A nanobody against a DUF5675 domain-containing protein

How does a binder settle on a surface where acidic, basic and greasy side chains lie close together? Any charge it brings may attract one neighbor and repel another, and any polar group it covers needs a partner to replace the water it loses. That was the problem posed by this site on a DUF5675 domain-containing protein.

The target sequence: MDLRVKRLEFSDDSTIGELSVDGEFECYTLEDKVRPVKIKGKTAIFAGQYEVVINFSQRFQKTLPLLLNVPSFEGVRIHPGNISANTEGCILVGDTKGVNFIGQSRVAFDRLFQKMKAAAETQKIFIEIE

The starting nanobody: QVQLVESGGGLAKPGGSLRLSCVATGTSSDYRRMGWYRQAPGKDRELVAEIRRSGSTFYADSVKGRFTISRDDAKNAVYLQMSDLKSEDTAVYYCNILRIRAGADDPIAYLYWGQGTRVTVSS

Co-folded model of the target and the binder:
Amino acid sequence: MDLRVKRLEFSDDSTIGELSVDGEFECYTLEDKVRPVKIKGKTAIFAGQYEVVINFSQRFQKTLPLLLNVPSFEGVRIHPGNISANTEGCILVGDTKGVNFIGQSRVAFDRLFQKMKAAAETQKIFIEIE
Amino acid sequence: QVQLVESGGGLAKPGGSLRLSCVATGTSSDYRRMGWYRQAPGKDRELVAEIRRSGSTFYADSVKGRFTISRDDAKNAVYLQMSDLKSEDTAVYYCNILRIRAGADDPIAYLYWGQGTRVTVSS
């Protein structure tokens, strides 16, 4: 399964993009601001390809997708949320977008997560951040 | 504006069949993703089946081999053939359609939900 995040809207607060699954649009994304140097809790991850696994998160007390080997970050996950304050380096997903905001995040995440869980039974999952 | 008209719900016995239909009204024909969700009492809404414009499908594990999703682009319609129905299939079923409108610079995604059609499976 190949996930791709195309970053499209860059602001001083957040980065809004589009997530595709195997080349087909799935939902919008929201990340922290893209910066040349990491500021803890306020910086998007570097562009690149990351393997994604599904495991238990002690922070969130639930099973979530985890991006592996992210430079300078630990615990980068895909999860529900609406604004950059919710992310801390993670990738938020949603079905609607606004200014520095994504909506219908629970529905979008649950849909994506069902597909990811099914794929993980038979194949590896990768995410490309552009 | 797009409106979704759902039909085909109702009462079925275990082992029975139902066919859900959802027709999108309006002038658009660029529906990239169509799908069915369900919400049982006291539970969250879950994806049941999805079909993309390419014909690629996804099914929840609980319905694989029993349900078939299909689409008719000429009618702007999506269907869910439900076979071998079980009591756990009892829920309100919602149609969801993704339209992508070509913009001058970037495509714009629009999501539409139906009002739901009730399916009850009981002996």
């Amino acid at each position: 399964m190949d996930l791709r995040v195309k970053r499209l809207e860059f602001s001083d607060d957040s980065t809004i993009g589009e997530l595709s699954v195997d080349g087909e649009f799935e939902c919008y994304t929201l990340e922290d601001k893209v910066r040349p140097v990491k500021i803890k809790g306020k910086t998007a991850i570097f562009a690149g390809q990351y393997e994604v696994v599904i495991n238990f998160s002690q922070r969130f007390q639930k099973t979530l997708p985890l991006l592996l080997n992210v430079p300078s970050f630990e615990g980068v996950r895909i999860h529900p949320g609406n604004i950059s304050a919710n992310t801390e380096g993670c990738i938020l997903v949603g079905d609607t977008k606004g200014v520095n905001f994504i909506g219908q995040s629970r529905v979008a995440f649950d849909r994506l997560f069902q597909k990811m869980k099914a794929a993980a039974e038979t194949q590896k999952i990768f995410i490309e951040i552009e | 504006q797009v409106q979704l008209v759902e039909s085909g719900g109702g009462l079925a016995k275990p082992g029975g069949s139902l066919r859900l239909s959802c027709v999108a009204t309006g002038t658009s024909s660029d529906y990239r993703r169509m799908g069915w969700y369900r919400q049982a009492p006291g539970k969250d809404r879950e994806l049941v089946a999805e079909i993309r414009r390419s014909g690629s499908t996804f099914y929840a594990d609980s319905v694989k081999g029993r349900f078939t999703i299909s689409r008719d682009d000429a009618k702007n319609a999506v269907y869910l053939q439900m076979s071998d129905l079980k009591s756990e299939d009892t829920a309100v079923y919602y149609c969801n359609i993704l339209r992508i409108r070509a913009g001058a610079d970037d495509p714009i995604a629009y999501l539409y939900w139906g009002q739901g059609t009730r399916v009850t499976v009981s002996s």

Residues are numbered sequentially along each chain, without an antibody numbering scheme. All structures and effects on binding were computed rather than measured, and they may be mistaken.

The target presented strand residues, including Glu24, Phe25, Glu26 and Tyr28, and a helical face bearing Arg111, Gln114 and Lys115. The nanobody met them with its three variable loops, CDR1 to CDR3, and part of its framework. Every substitution was in the nanobody, and each candidate was compared with the parent sequence, meaning the best design up to that point.

We began with Phe58Thr in CDR2, which was computed to be strongly unfavorable. The phenylalanine had rested against Gln114 and Lys115 on the target's helix, and with threonine the nanobody could no longer be placed reliably. A broad ring can cover the carbon-rich stems of such polar side chains, and short threonine probably could not.

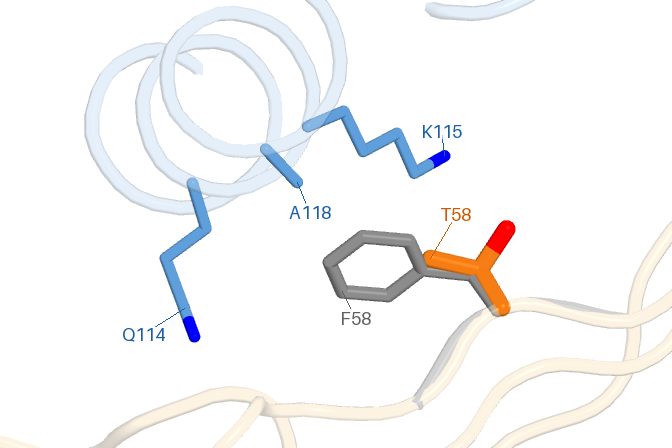
Phe58Thr overlaid on the parent's pose near target Gln114, Lys115 and Ala118, with the old side chain gray, the new one orange and target residues blue. In every panel, a dashed line is a polar contact in that particular model; a bond that most other predictions lack is treated as absent in the text.

With Leu111Pro in CDR3, predicted binding was stronger. Leucine had packed against the target's Asp95, whereas proline only grazed Asp95, Thr96 and Gln104. The contacts did not explain the gain, though proline restricts the backbone and may have steadied the loop in a useful shape. This candidate became the parent sequence.

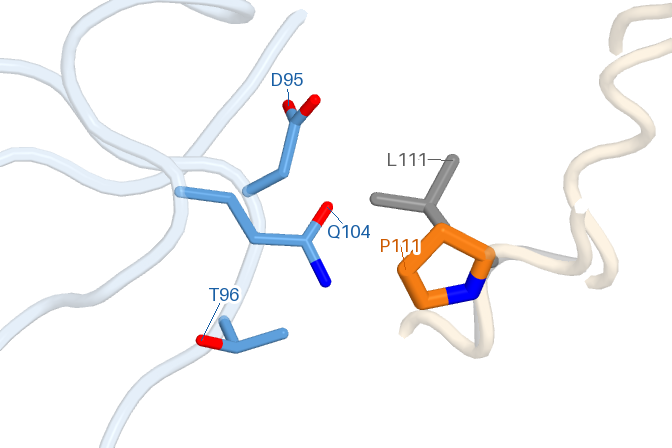
Leu111Pro beside target Asp95, Thr96 and Gln104.

Glu50Phe in CDR2 made predicted binding much weaker. The glutamate had formed a salt bridge with the target's Lys115, while also lying near the like-charged Glu26. Phenylalanine removed both the attraction and the repulsion, and no dependable complex emerged. The lysine's need for a polar partner seemed to matter more, although the ring's bulk could also have interfered.

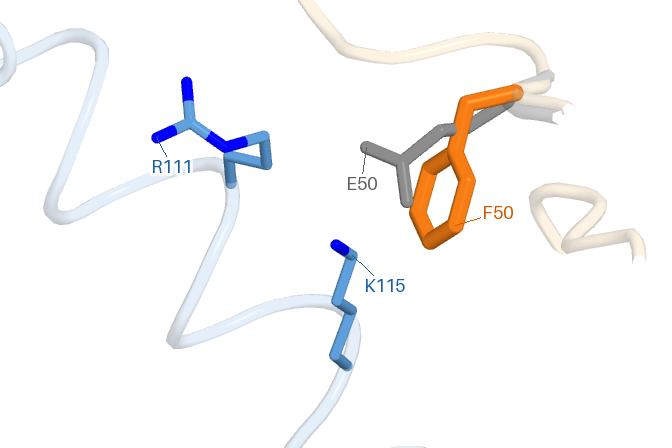
Glu50Phe overlaid on the parent's pose, with target Arg111 and Lys115.

Pro111Gly, back in CDR3, was computed to be unfavorable. Proline's light touch on the target's Asp95, Thr96 and Gln104 gave way to no lasting contact at all. Glycine is the most flexible residue, so the result was consistent with a benefit from stiffness here, and proline stayed.

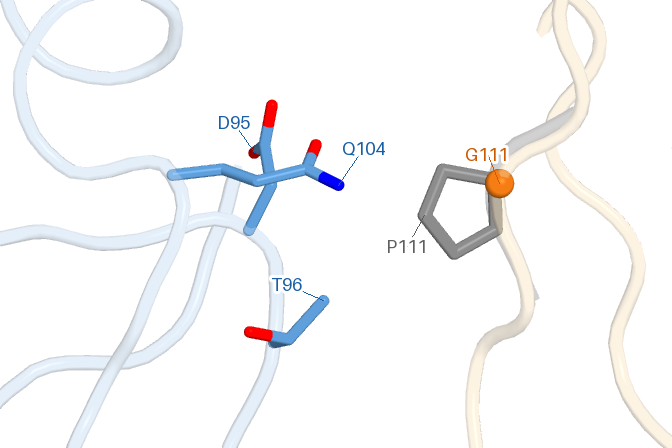
Pro111Gly near target Asp95, Thr96 and Gln104.

The next candidate combined Arg33Gly in CDR1 with Arg52Tyr, Ser54Ala and Phe58Glu in CDR2, and its predicted binding was far weaker. In the parent sequence, Arg33 had formed a salt bridge with the target's Glu26, Arg52 had paired with Glu24 and Glu26, and Ser54 had hydrogen-bonded to Glu24. Phe58 had covered Gln114, Lys115 and Ala118 on the helix. With those groups gone, the binding geometry became uncertain, and the blame could not be assigned to any one change.

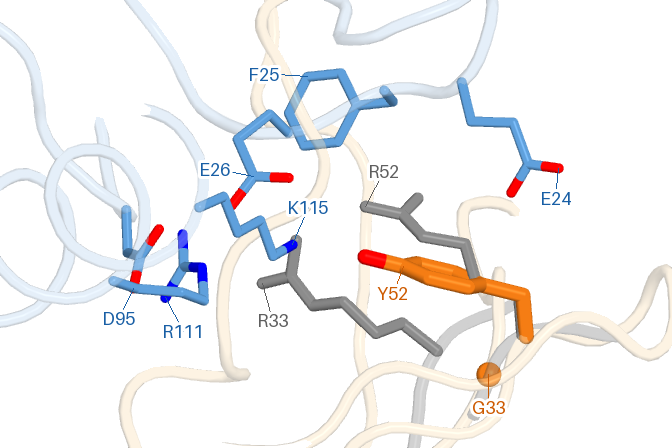
Arg52Tyr and Arg33Gly overlaid on the parent's pose, with target residues including Glu24, Phe25 and Glu26.

Arg33His, on its own, was also computed to be strongly unfavorable. Besides its salt bridge, the arginine had hydrogen-bonded to the backbone of the target's Glu26 and packed against the target's Arg111, despite their shared charge. Histidine left the nanobody without a well-defined placement. Being shorter and mostly neutral, it presumably could not do all those jobs at once.

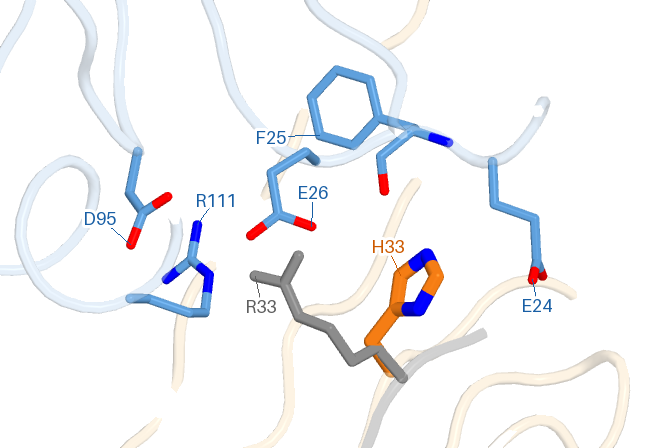
Arg33His with target Glu24, Phe25, Glu26, Asp95 and Arg111.

For Pro107Ile in CDR3, predicted binding was much stronger. Proline had only brushed the target's Glu18 and Tyr28. Isoleucine hydrogen-bonded to both through its backbone and packed on Glu18 and Phe25, although the nanobody's Ile100 lost its own contact with Phe25. Proline lacks a backbone amide hydrogen, so replacing it plausibly supplied a donor and let the loop lie against the target's strands. The substitution was carried forward.

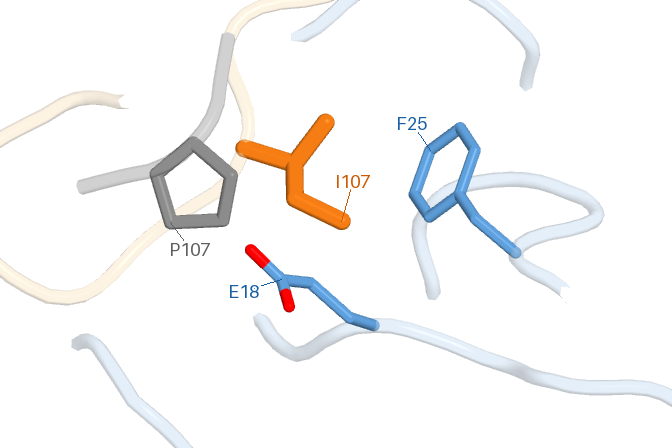
Pro107Ile beside target Glu18 and Phe25.

Ile107His was computed to be essentially neutral. Histidine kept the backbone hydrogen bonds and the packing, and added a hydrogen bond to the target's Glu18. Elsewhere, the nanobody's Leu47 packed on the target's Arg111, and Ile100 returned to Phe25. These extra contacts brought no clear advantage, so isoleucine remained. That such different side chains fared alike suggested that their shared backbone bonding counted for more than their identity.

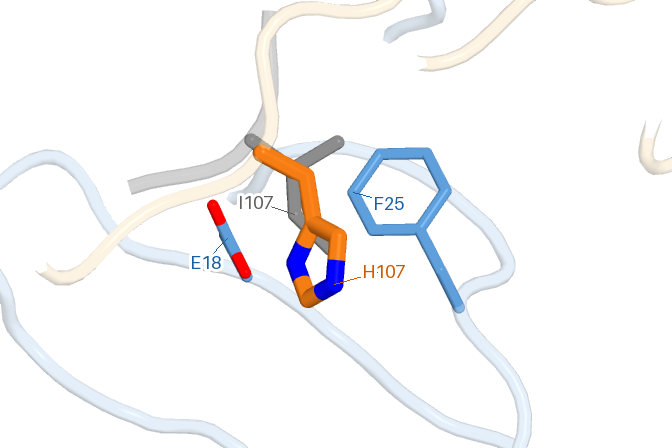
Ile107His beside target Glu18 and Phe25.

Arg33Lys in CDR1, together with Leu98Trp, Asp105Ser and Asp106Ser in CDR3, gave much weaker predicted binding. Lysine retained the hydrogen bond to the backbone of the target's Glu26, but lost the salt bridge and the packing on Arg111. Tryptophan kept leucine's contact with Phe25 and also reached Asp95. Position 105 remained peripheral, while serine at 106 gave up a salt bridge to the target's Lys97 along with a repulsion from Glu9. The nanobody's Pro111 and Trp113 also lost their contacts with Thr96 and Gln104, respectively. The missing salt bridges were plausible causes, but neither was tested alone here.

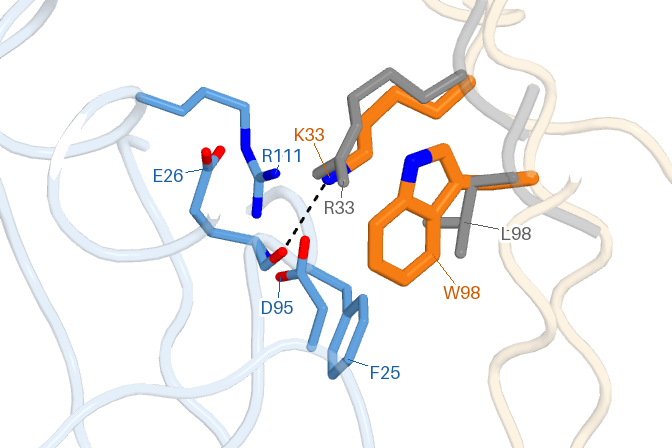
Arg33Lys and Leu98Trp with target Phe25, Glu26, Asp95 and Arg111.

Another candidate carried Arg33Trp, Arg52Tyr, Ile107Asn and Ile108Val, a set spanning all three loops that was computed to be highly unfavorable. Aromatic rings replaced the arginines facing the target's Glu24 and Glu26. Polar asparagine replaced an isoleucine packed on Glu18 and Phe25, and valine shortened a residue that had scarcely met Tyr28. No convincing arrangement of the complex remained. Removing positive charge opposite an acidic strand was a likely contributor, though the effects could not be separated.

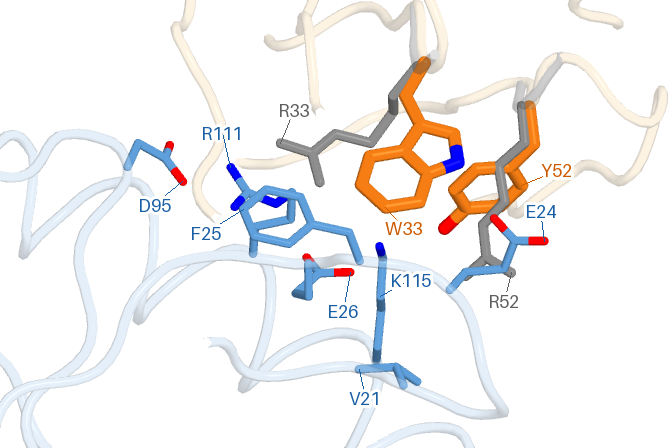
Arg33Trp and Arg52Tyr overlaid on the parent's pose, with target residues including Glu24, Glu26 and Arg111.

Predicted binding was far weaker with Phe58Leu. The ring's packing on the target's Gln114 and Lys115 was replaced by no interface that could be trusted. Leucine is hydrophobic and larger than threonine, yet it fared poorly too. Greasiness alone thus seemed insufficient, and the helix probably favored the reach and flat face of the ring.

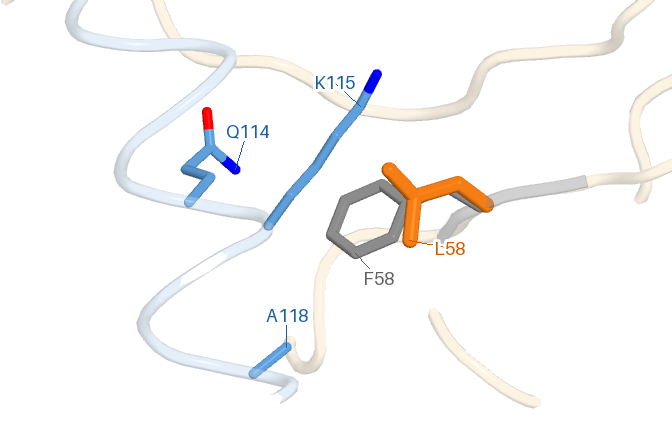
Phe58Leu overlaid on the parent's pose, with target Gln114, Lys115 and Ala118.

Glu50Val was computed to be very unfavorable. Valine could not replace the salt bridge to the target's Lys115, and the nanobody's position was again unresolved. Since a small nonpolar residue suffered as a large one had, the loss of the lysine's partner was a better explanation than crowding alone.

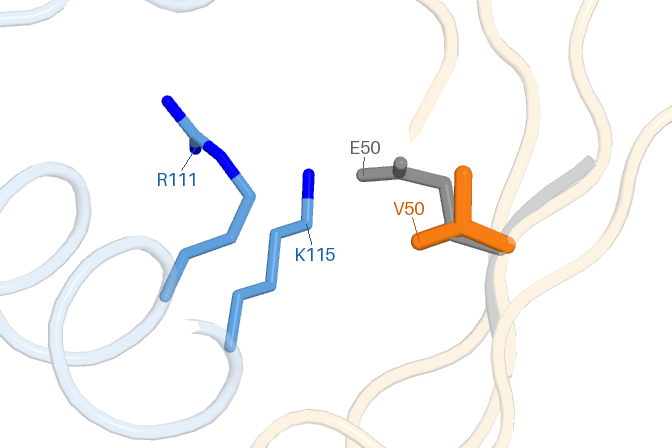
Glu50Val overlaid on the parent's pose, with target Arg111 and Lys115.

When Phe58Leu was joined by Leu98Val, Ile107Leu and Ala109Gly in CDR3, predicted binding was much weaker. All three original CDR3 residues had packed on the target's Phe25, and Ala109 had also packed on Tyr28 and bonded to it through the backbone. The candidate had no reliable docked form. Phe58Leu had already been that damaging alone, so we learned little about its companions.

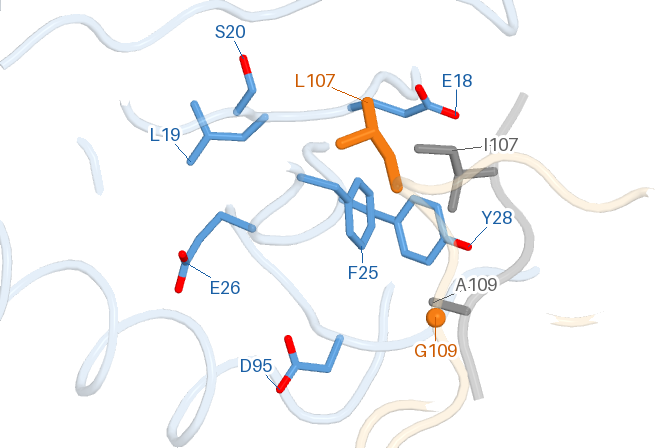
Ile107Leu and Ala109Gly overlaid on the parent's pose, with target residues including Glu18, Phe25 and Tyr28.

Asp30Asn and Arg32His in CDR1, Ser56Lys in CDR2 and Asp105Gly in CDR3 were together computed to be favorable. The original residues at 30, 32 and 56 had made no persistent contact with the target, and Asn30 still made none. His32, however, hydrogen-bonded to the backbone of the target's Phe25, and Lys56 came lightly against Asp22. Gly105 skimmed Lys6 and Leu8 as the aspartate had, and the nanobody's Ile100 regained its packing on Phe25. The new hydrogen bond may have helped, as may a more positive charge near an acidic surface, but the credit belonged to the group. All four entered the parent sequence.

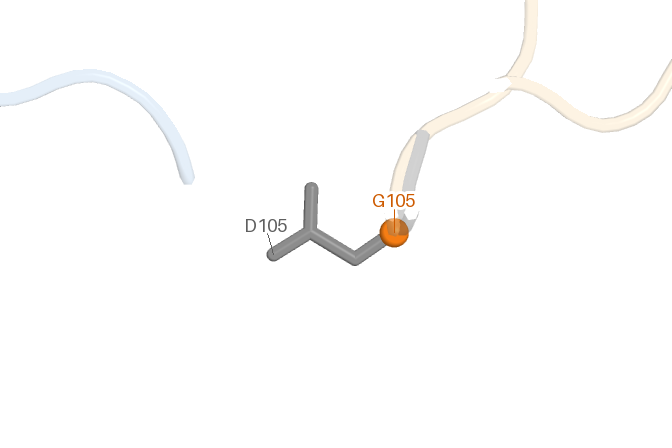
Asp105Gly, with no target residue near enough to be drawn.

With Ser54Gly and Phe58Arg in CDR2 and Ile107Thr and Ile108Val in CDR3, predicted binding became far weaker. Ser54 and Ile108 had been marginal contacts, at the target's Glu24 and Tyr28. Phe58 had been seated on the helix, however, and Ile107 on Glu18 and Phe25. The model could not settle on a complex. Losing the ring and bringing a positive charge toward the target's Lys115 might have been enough, though this candidate did not isolate that effect.

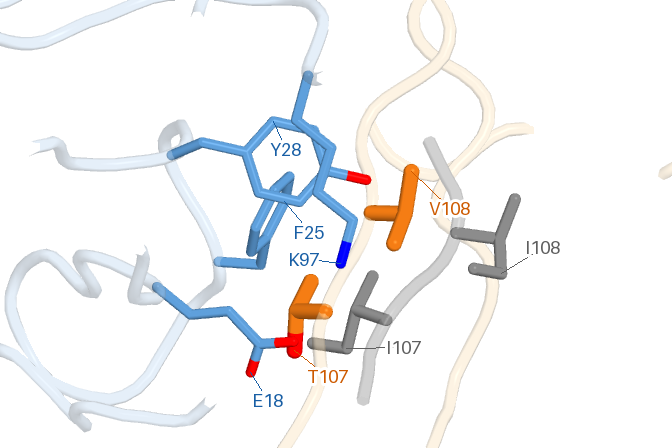
Ile107Thr and Ile108Val overlaid on the parent's pose, with target Glu18, Phe25, Tyr28 and Lys97.

Glu50Gln and Arg52His in CDR2, combined with Asp106Gly and Ile107Ser in CDR3, were computed to be unfavorable. Glutamine exchanged the salt bridge with the target's Lys115 for a hydrogen bond. His52 still packed on Glu24 but lost the salt bridges to Glu24 and Glu26, and Gly106 lost the one to Lys97. Ser107 kept the backbone bonds and added a hydrogen bond to Glu18, but gave up its packing. New hydrogen bonds from the nanobody's Arg33, Ser54 and Lys56 apparently did not offset these losses and others, including the His32 bond. The complex did remain defined, hinting that a polar residue at 50 was better tolerated than a nonpolar one.

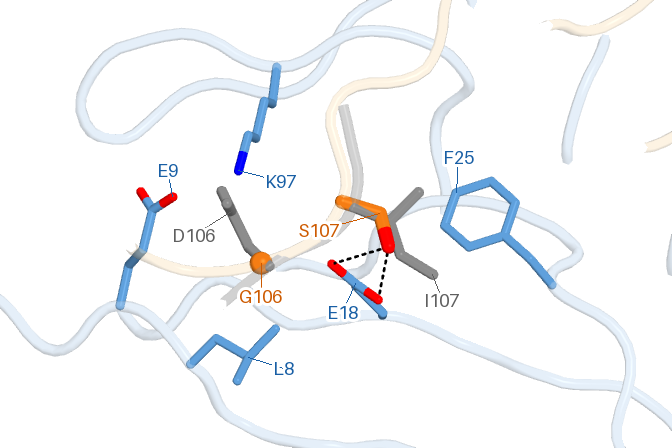
Ile107Ser and Asp106Gly with target Leu8, Glu9, Glu18, Phe25 and Lys97.

The best design therefore carried Leu111Pro and Pro107Ile, along with Asp30Asn, Arg32His, Ser56Lys and Asp105Gly. Its predicted binding was much stronger than that of the starting nanobody, and its interface was modelled with confidence.

Its sequence: QVQLVESGGGLAKPGGSLRLSCVATGTSSNYHRMGWYRQAPGKDRELVAEIRRSGKTFYADSVKGRFTISRDDAKNAVYLQMSDLKSEDTAVYYCNILRIRAGAGDIIAYPYWGQGTRVTVSS

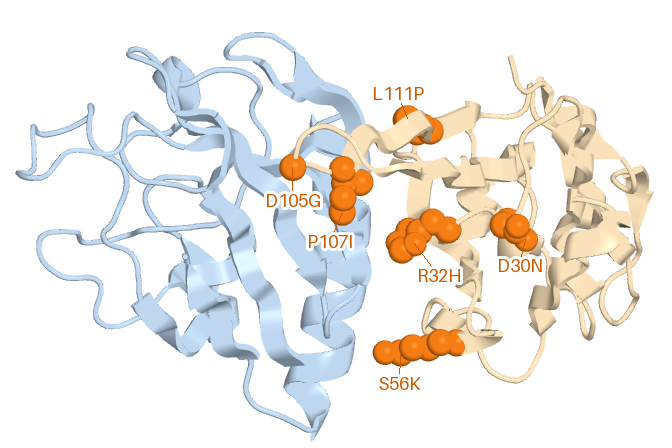
The final complex, with the target pale blue, the nanobody pale orange and the side chains that differ from the start shown as orange spheres.

So what did this target want? Against its helix, the predictions favored phenylalanine at nanobody position 58 to cover Gln114, Lys115 and Ala118, and glutamate at 50 to pair with Lys115. Against the target's acidic Glu24 and Glu26, they favored arginine at 33 and, on evidence from combined substitutions only, at 52. Similarly indirect evidence supported aspartate at 106, opposite the target's Lys97, and histidine at 32, bonding to the Phe25 backbone.

In CDR3, the predictions favored proline at 111, but at 107 they favored a residue able to bond through its backbone and pack on the target's Glu18 and Phe25, with isoleucine and histidine serving about equally. The nanobody's Leu98, Ile100 and Ala109 completed the nonpolar cover of Phe25, though none was tested alone. The changes to avoid, by these predictions, were giving up the ring at 58, making 50 nonpolar, replacing the arginine at 33, putting glycine at 111 and returning proline to 107.